Scientist: The target is a glutaredoxin-3-like protein from Haliotis, possibly a single domain of it.

Target sequence: MAPGGLCGRTGSNSHRTGIIKAMFPRLKQLVKKATVMLFMKGQPDAPRCGFSKTTVAILGETGVKYDTFDILSDNEVRQGLKTFSNWPTYPQLYVNGELIGGLDIIKELKESGELESTLKGDN

Starting binder sequence: QIDIERLLEEIVREIGFDYSSLNEKQRRFVNRIIRVFERPREEGWSDREIRRMAERYKGLIKQRLEALQ

Computed backbone of the complex, before any changes:
């Protein structure tokens, strides 16, 4: 539980809830920006977190095209996607606008041989 | 120790799905989640810690089961 703007903030808590929900239309478009969409810390050529780096490496092995969004570049997206997806951590992987999971799920998909088919929308 | 499959059955019921009636794609997804949780159980995580992790996964499970209908 870590609402943004801790100490020193002047607005009410109900104001923050309204701001997050007002972002849902934008977030819906953003998760559908590409067929495979990865929300990560950093960029594929410069990941800023070990989980994001590992995810990029795994996705790169598949050869499937994907796009990314660096959640460190936009705190409203970073906080909003946690509420939108009800998933509290990054990376977050979306296929055709549907949340597949984070690194733990991606690793399991690789181990089961289902990752490439999942990225192509076959699951 | 903790029965992961029973835990996931409880979660699936709590989000409004009938565990016994899941289709093949939904079942495969739930089984994947069960496998994700086996490592923390083998590493000796407490039942409380595993349930807290499962609660974190509840939103993902709901969204995926809805998408796989």
């Amino acid at each position: 539980m870590a609402p943004g703007g801790l100490c020193g903030r002047t607005g009410s808590n109900s104001h923050r809830t309204g701001i997050i929900k007002a972002m849902f239309p934008r977030l819906k478009q953003l998760v559908k920006k590409a067929t495979v969409m990865l929300f990560m810390k950093g960029q594929p050529d410069a990941p800023r977190c070990g989980f994001s780096k590992t995810t990029v490496a795994i996705l790169g092995e598949t050869g499937v095209k994907y796009d990314t969004f660096d959640i460190l570049s936009d705190n409203e997206v970073r906080q909003g996607l946690k509420t939108f997806s009800n998933w509290p951590t990054y990376p977050q992987l979306y296929v055709n606008g549907e949340l597949i999971g984070g690194l733990d799920i991606i690793k399991e998909l690789k181990e089961s041989g289902e990752l490439e088919s999942t990225l192509k929308g076959d699951n | 120790q903790i029965d992961i499959e029973r835990l996931l059955e409880e979660i699936v019921r709590e989000i409004g799905f009938d565990y016994s009636s899941l289709n093949e794609k939904q079942r495969r997804f739930v089984n994947r989640i069960i496998r994700v949780f086996e490592r923390p159980r083998e590493e000796g995580w407490s039942d409380r810690e595993i349930r807290r992790m499962a609660e974190r996964y509840k939103g993902l499970i709901k969204q995926r089961l809805e998408a796989l209908q």

All structures and binding outcomes here are computed predictions rather than measurements.

What does R35->V, in the binder's second helix, do?

Colleague: It is predicted to bind worse than the starting design, which remains the current lead. Binder R35 rests against target E108 and forms a salt bridge with it. Valine is short and uncharged, so losing that bridge is a plausible cause, though the mutant cannot be placed reliably on the target.

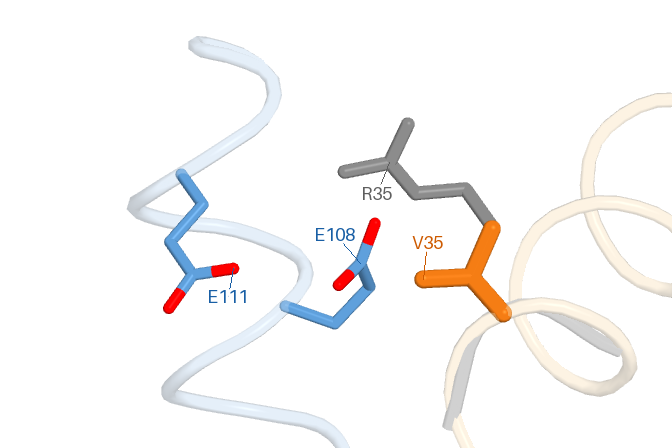
R35->V is overlaid on the lead's pose near target E108 and E111, with the old side chain gray, the new one orange and target residues blue. Only one of the repeated predictions is pictured each time, with dashes for its possible hydrogen bonds; the discussion ignores those that don't recur across predictions.

Scientist: What about R32->L in helix 2, together with R64->E in helix 3?

Colleague: That pair is predicted to be strongly deleterious. Binder R32 lies against target E108 and L109 and pairs with E114, while binder R64 brushes target E98, L99, I100 and N123. The new contacts are uncertain. Removing positive charge and adding an acid probably suits this acidic surface poorly, but the two effects cannot be separated.

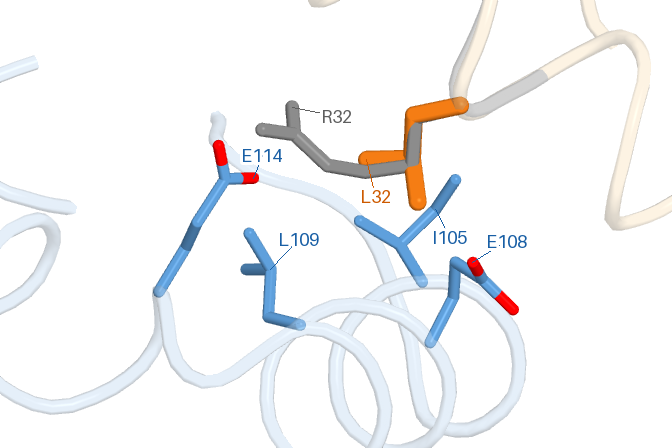
R32->L is overlaid on the lead's pose beside target I105, E108, L109 and E114.

Scientist: How does G59->Q, in helix 3, fare?

Colleague: It is predicted to be neutral and is not kept. The glycine only grazes target N86, whereas glutamine settles against that loop residue. The extra contact apparently adds little.

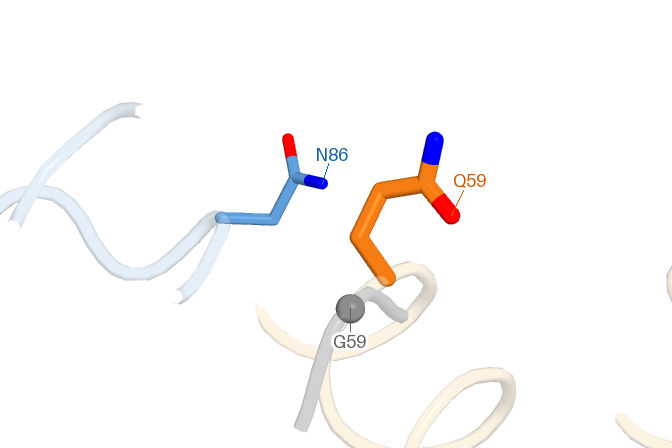
G59->Q is shown beside target N86.

Scientist: Suppose helix 2 takes both R28->Q and R32->M.

Colleague: The design is less likely to bind, by the model. In the current lead, both arginines form salt bridges with target E114. Neither replacement is charged, which may explain the loss, although the model gives no dependable picture of where they end up.

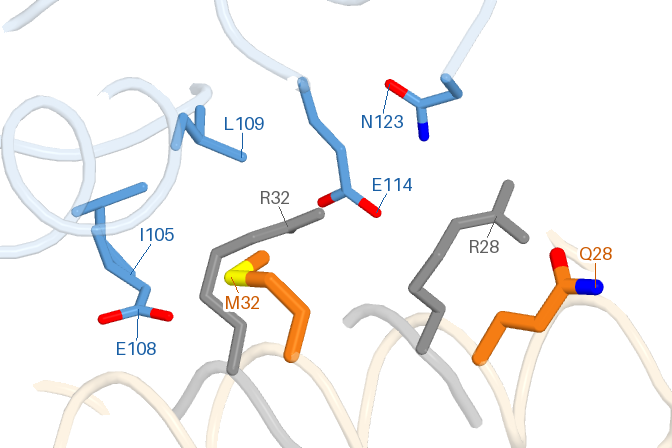
R28->Q and R32->M are shown with target I105, E108, L109, E114 and N123.

Scientist: And Q63->Y, in helix 3?

Colleague: Predicted binding is about the same, so Q63 stays. The glutamine hydrogen-bonds to the backbone of target S85, while tyrosine instead leans on S85, E98 and L99. Elsewhere, binder R32 gains a salt bridge to target E108 and binder R35 gains one to target E114, as binder R28 loses its own. These exchanges may cancel out.

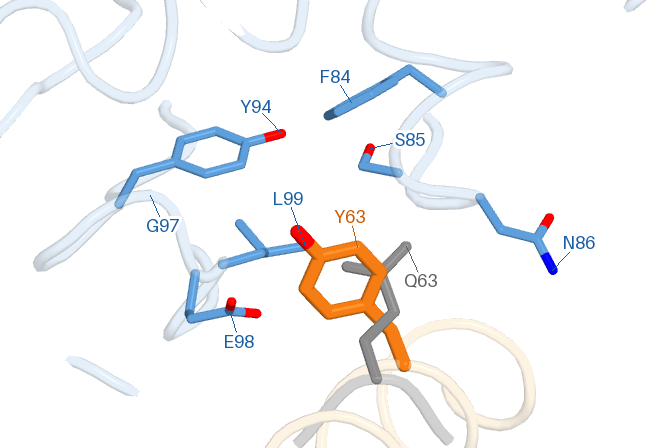
Q63->Y is shown among target residues including S85, E98 and L99.

Scientist: What happens with M53->R and Y57->F, both in helix 3?

Colleague: The design is predicted to bind far worse. Binder M53 only skims target D104, but binder Y57 hydrogen-bonds to it and sits against target W87 and I105. Phenylalanine keeps the ring without the hydroxyl needed for that bond. This could matter, but the mutant's placement is unclear, and the new arginine may contribute.

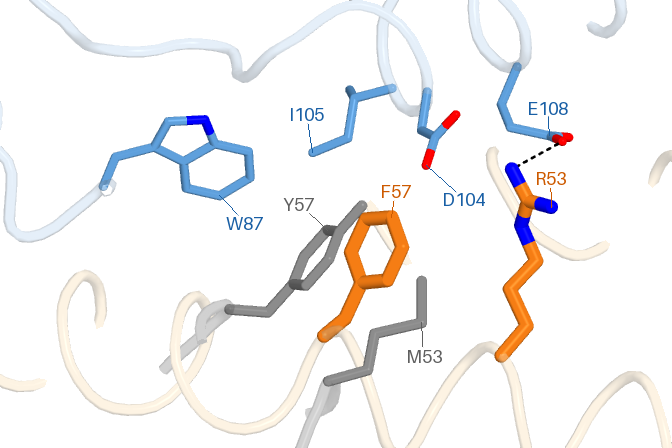
M53->R and Y57->F are shown with target W87, D104, I105 and E108.

Scientist: What does the model make of R56->Y, in the same helix?

Colleague: It predicts a neutral mutation, and the current lead stands. Arginine and tyrosine both rest on target P88, so the aromatic ring seems to do the same job as the arginine's long stem.

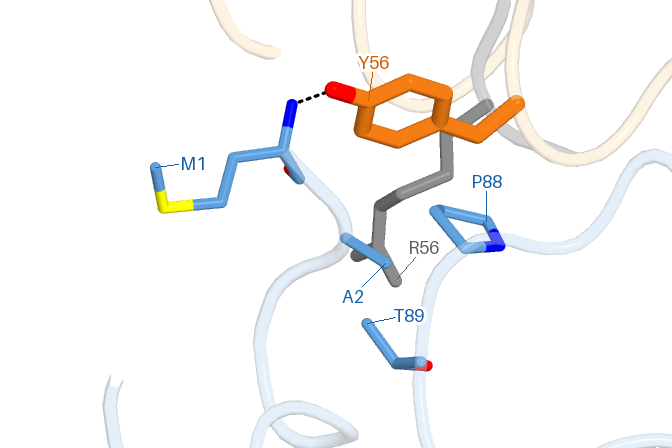
R56->Y is shown with target M1, A2, P88 and T89.

Scientist: How about M53->I with L60->I, also in helix 3?

Colleague: Binding is much less likely, by the model. Binder L60 nestles against a hydrophobic patch of target W87, L99 and I105, while M53 is marginal to the interface. Isoleucine branches closer to the backbone than leucine and may fit the patch or the helix less well. With paired mutations and no trustworthy bound structure, that remains an inference.

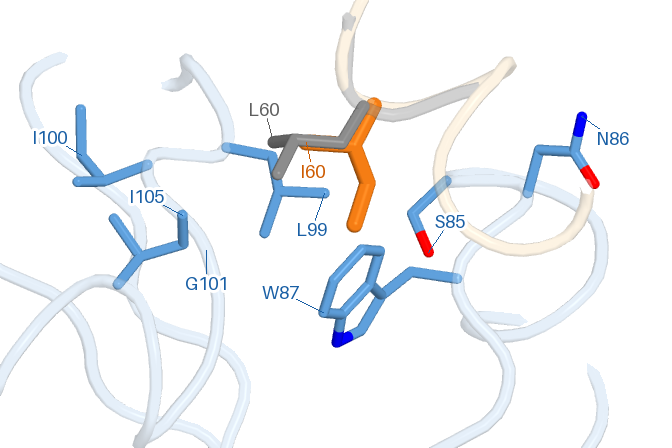
L60->I is overlaid on the lead's pose among target residues including S85, W87, L99 and I105.

Scientist: And if L60->I comes with L68->F, near the end of that helix?

Colleague: That design is predicted to bind worse. Binder L68 has only a glancing contact with target N123, and neither new side chain can be located with confidence. Both designs containing I60 lose ground, which suggests that the patch prefers leucine, though neither isolates the mutation.

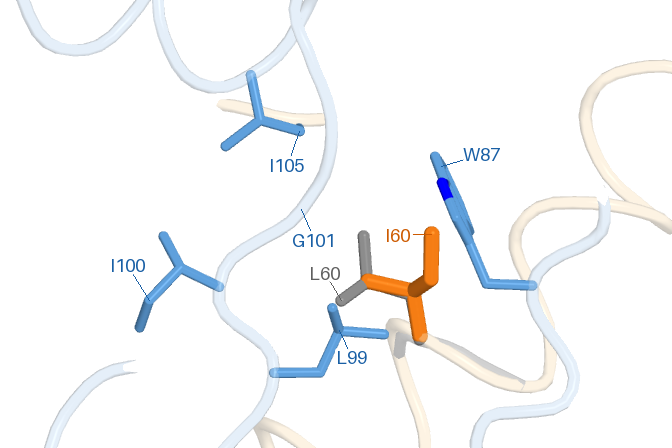
L60->I is overlaid on the lead's pose near target W87, L99, I100, G101 and I105.

Scientist: What comes of combining R35->E and R56->N?

Colleague: The combination is predicted to be deleterious. Glutamate puts a negative charge where binder R35 pairs with target E108, and asparagine offers less surface than R56 for covering target P88. Either could hurt, but the resulting arrangement is unresolved.

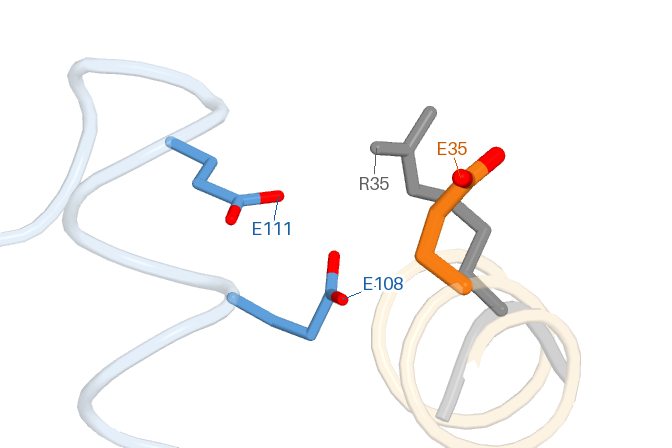
R35->E is shown with target E108 and E111.

Scientist: What about R35->K alone?

Colleague: It is predicted to bind worse, with no settled position on the target. Lysine keeps the positive charge, so charge alone seems insufficient here. Arginine's longer reach and broad guanidinium group may be what lets it both cover target E108 and bridge to it.

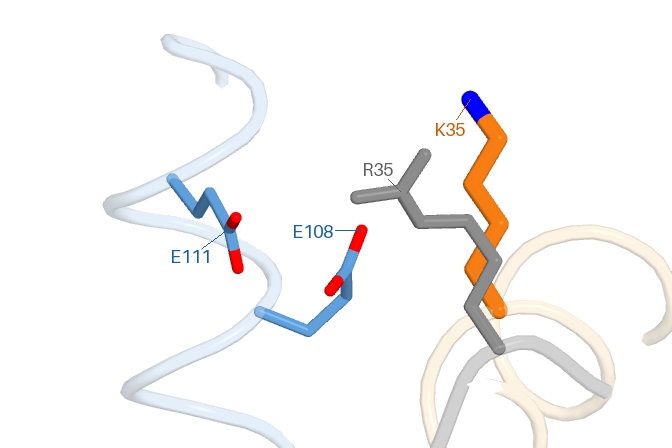
R35->K is shown with target E108 and E111.

Scientist: How do M53->Q and Y57->A do together?

Colleague: They make binding less likely, by the model. Alanine lacks both the ring that meets target W87 and I105 and the hydroxyl that reaches D104. Yet the penalty is smaller than for the design with F57. Position 53 also differs, and without reliable new contacts, the gap is unexplained.

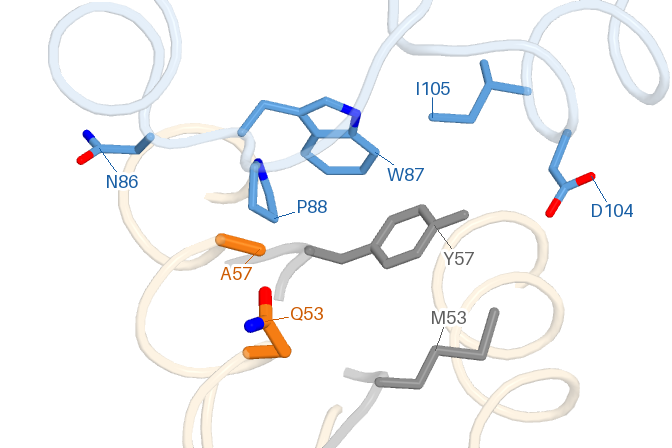
M53->Q and Y57->A are shown with target N86, W87, P88, D104 and I105.

Scientist: Back in helix 2, what about K25->F plus R28->A?

Colleague: The design is predicted to bind much worse. Binder K25 just reaches target N123, while binder R28 lies along target E114 in a salt bridge that alanine cannot make. Both mutations remove positive charge, a possible cause, but the bound geometry is doubtful and neither can be singled out.

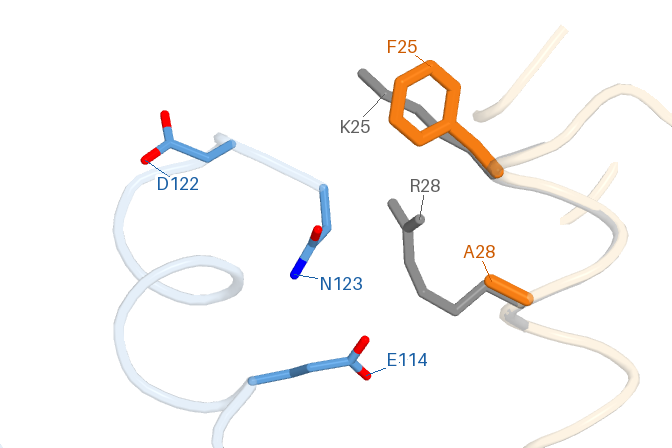
K25->F and R28->A are overlaid on the lead's pose near target E114, D122 and N123.

Scientist: What is the effect of A67->E, late in helix 3?

Colleague: It is predicted to be deleterious. Binder A67 lightly touches target E98, so a glutamate there could bring like charges together. Repulsion is only an inference, since the mutant has no well-defined placement.

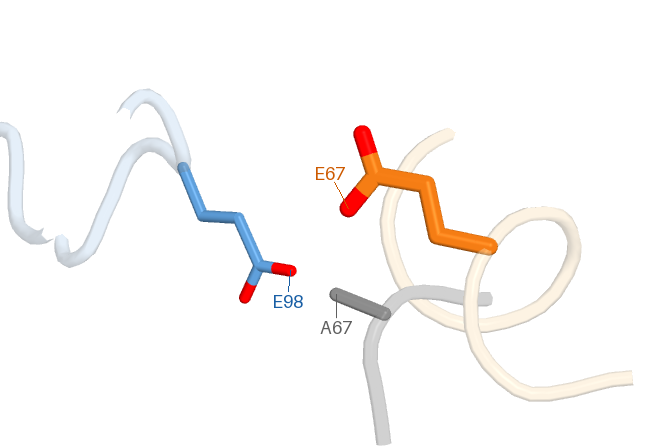
A67->E is shown beside target E98.

Scientist: And R27->K in helix 2, with R56->M in helix 3?

Colleague: This design is predicted to bind better and becomes the current lead, carrying both mutations forward. Binder position 27 makes no consistent contact before or after. M56 rests on target P88 as arginine does, and a flexible, nonpolar side chain may suit the proline ring better. Still, the contacts do not explain the gain, and K27 could play a part.

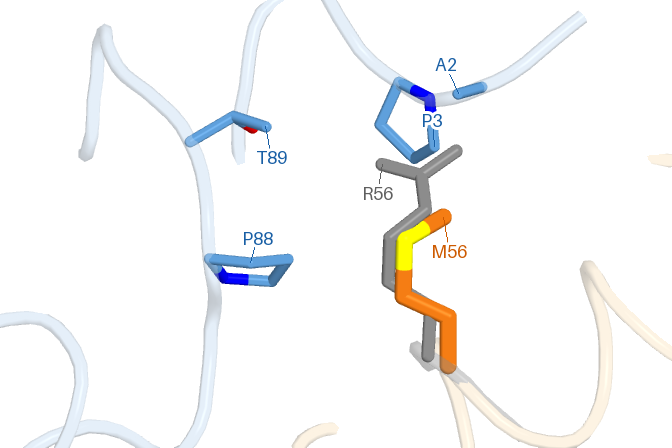
R56->M is shown with target A2, P3, P88 and T89.

Scientist: From that lead, what do R35->N and R64->V do?

Colleague: They are predicted to be highly deleterious and are dropped. Asparagine cannot keep the salt bridge to target E108, and valine is probably too short to follow binder R64 toward the target strand from E98 to I100. The model offers no firm structure to show which matters more.

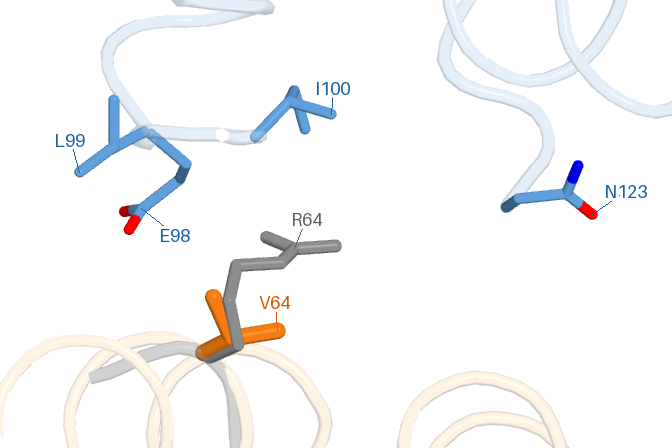
R64->V is overlaid on the lead's pose near target E98, L99, I100 and N123.

Scientist: How does R39->K, in helix 2, turn out?

Colleague: It is predicted to be beneficial and joins the current lead. Binder R39 forms a salt bridge with target E111 but also sits near the positive charge of target K107. Lysine only grazes E111 and no longer shows that close approach to K107. Relief from repulsion may outweigh the weaker pairing.

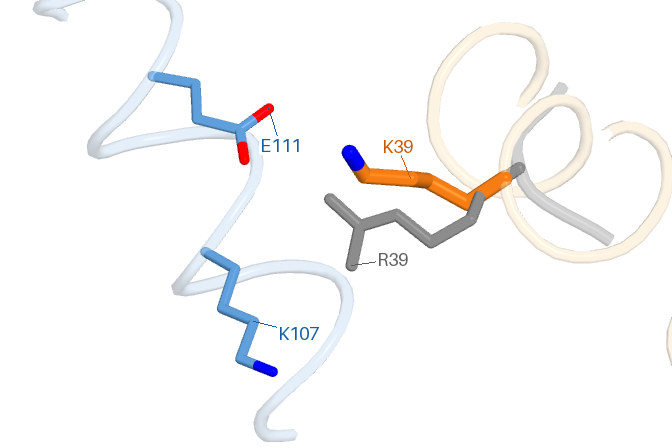
R39->K is shown with target K107 and E111.

Scientist: What about R64->Q by itself?

Colleague: It is predicted to bind far worse, so R64 stays. Glutamine replaces the arginine's light contacts with a hydrogen bond to the backbone of target L99, while binder Q63 loses its bond to target S85. Every design replacing R64 suffers badly, so its charge near target E98 may count for more than its sparse contacts suggest.

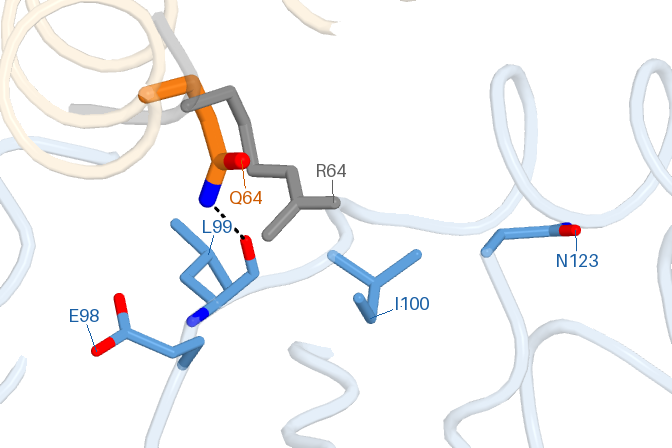
R64->Q is shown with target E98, L99, I100 and N123.

Scientist: What happens with S20->E in a loop and P40->K in helix 2?

Colleague: The design is predicted to bind far better, and both mutations enter the current lead. Neither original residue has a lasting contact with the target, nor does E20, but K40 forms a salt bridge with target D104. Binder V36 meanwhile loses contact with target I105. The new bridge is an appealing explanation, and removing proline may also steady the helix, but no design separates these effects from that of S20->E.

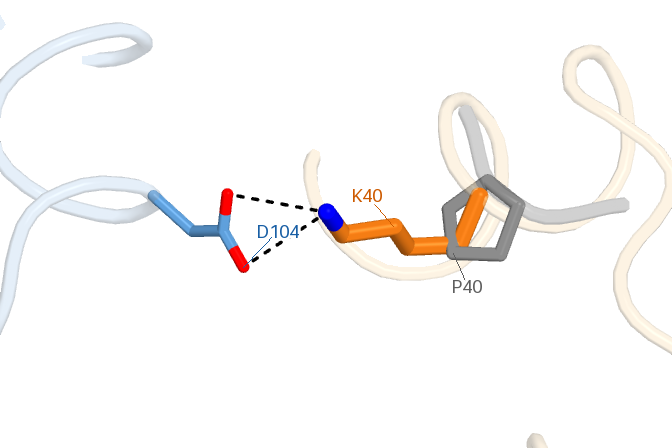
P40->K is shown beside target D104.

Scientist: Which design is best overall?

Colleague: The one carrying S20->E, R27->K, R39->K, P40->K and R56->M. It is predicted to bind far better than the start, and its interface is modelled with confidence.

Final binder sequence: QIDIERLLEEIVREIGFDYESLNEKQKRFVNRIIRVFEKKREEGWSDREIRRMAEMYKGLIKQRLEALQ

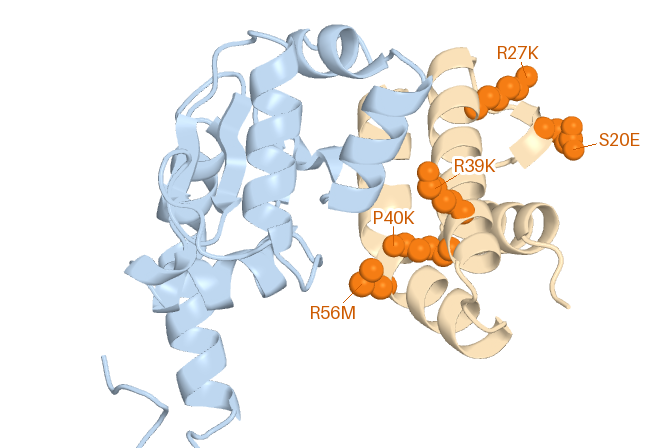
The final complex shows the target in pale blue and the binder in pale orange, with side chains that differ from the start as orange spheres.

Scientist: So what does this target want from a binder?

Colleague: The predictions favor positive side chains along binder helix 2, facing the target's acidic residues. In the final complex, binder R28 pairs with target E114, R32 with E108 and E114, R35 with E108, and K40 with D104. Binder K39 also bridges to target E111 there, although that contact is faint when the lysine first appears. The choice of base depends on the site: arginine is favored at 35, but lysine at 39, near target K107. Binder V36 adds a compact contact with target D104 and E108.

On helix 3, they favor nonpolar and aromatic side chains around target W87. Binder M56 covers target W87 and P88, Y57 meets W87 and I105, and L60 meets W87, L99 and G101, though the case for each of these residues rests on paired mutations. Binder Q63 and R64 hydrogen-bond to the backbones of target S85 and N123, respectively. Tyrosine is tolerated at 63, whereas arginine is strongly preferred at 64.

The predictions argue against stripping the binder's arginines from 28, 32, 35 or 64, placing an acid at 67 beside target E98, and, more tentatively, replacing Y57 or L60 even with close relatives. Extra contact alone, as at 59, brings no predicted gain. They favor well-placed positive charge beside a closely fitted hydrophobic patch.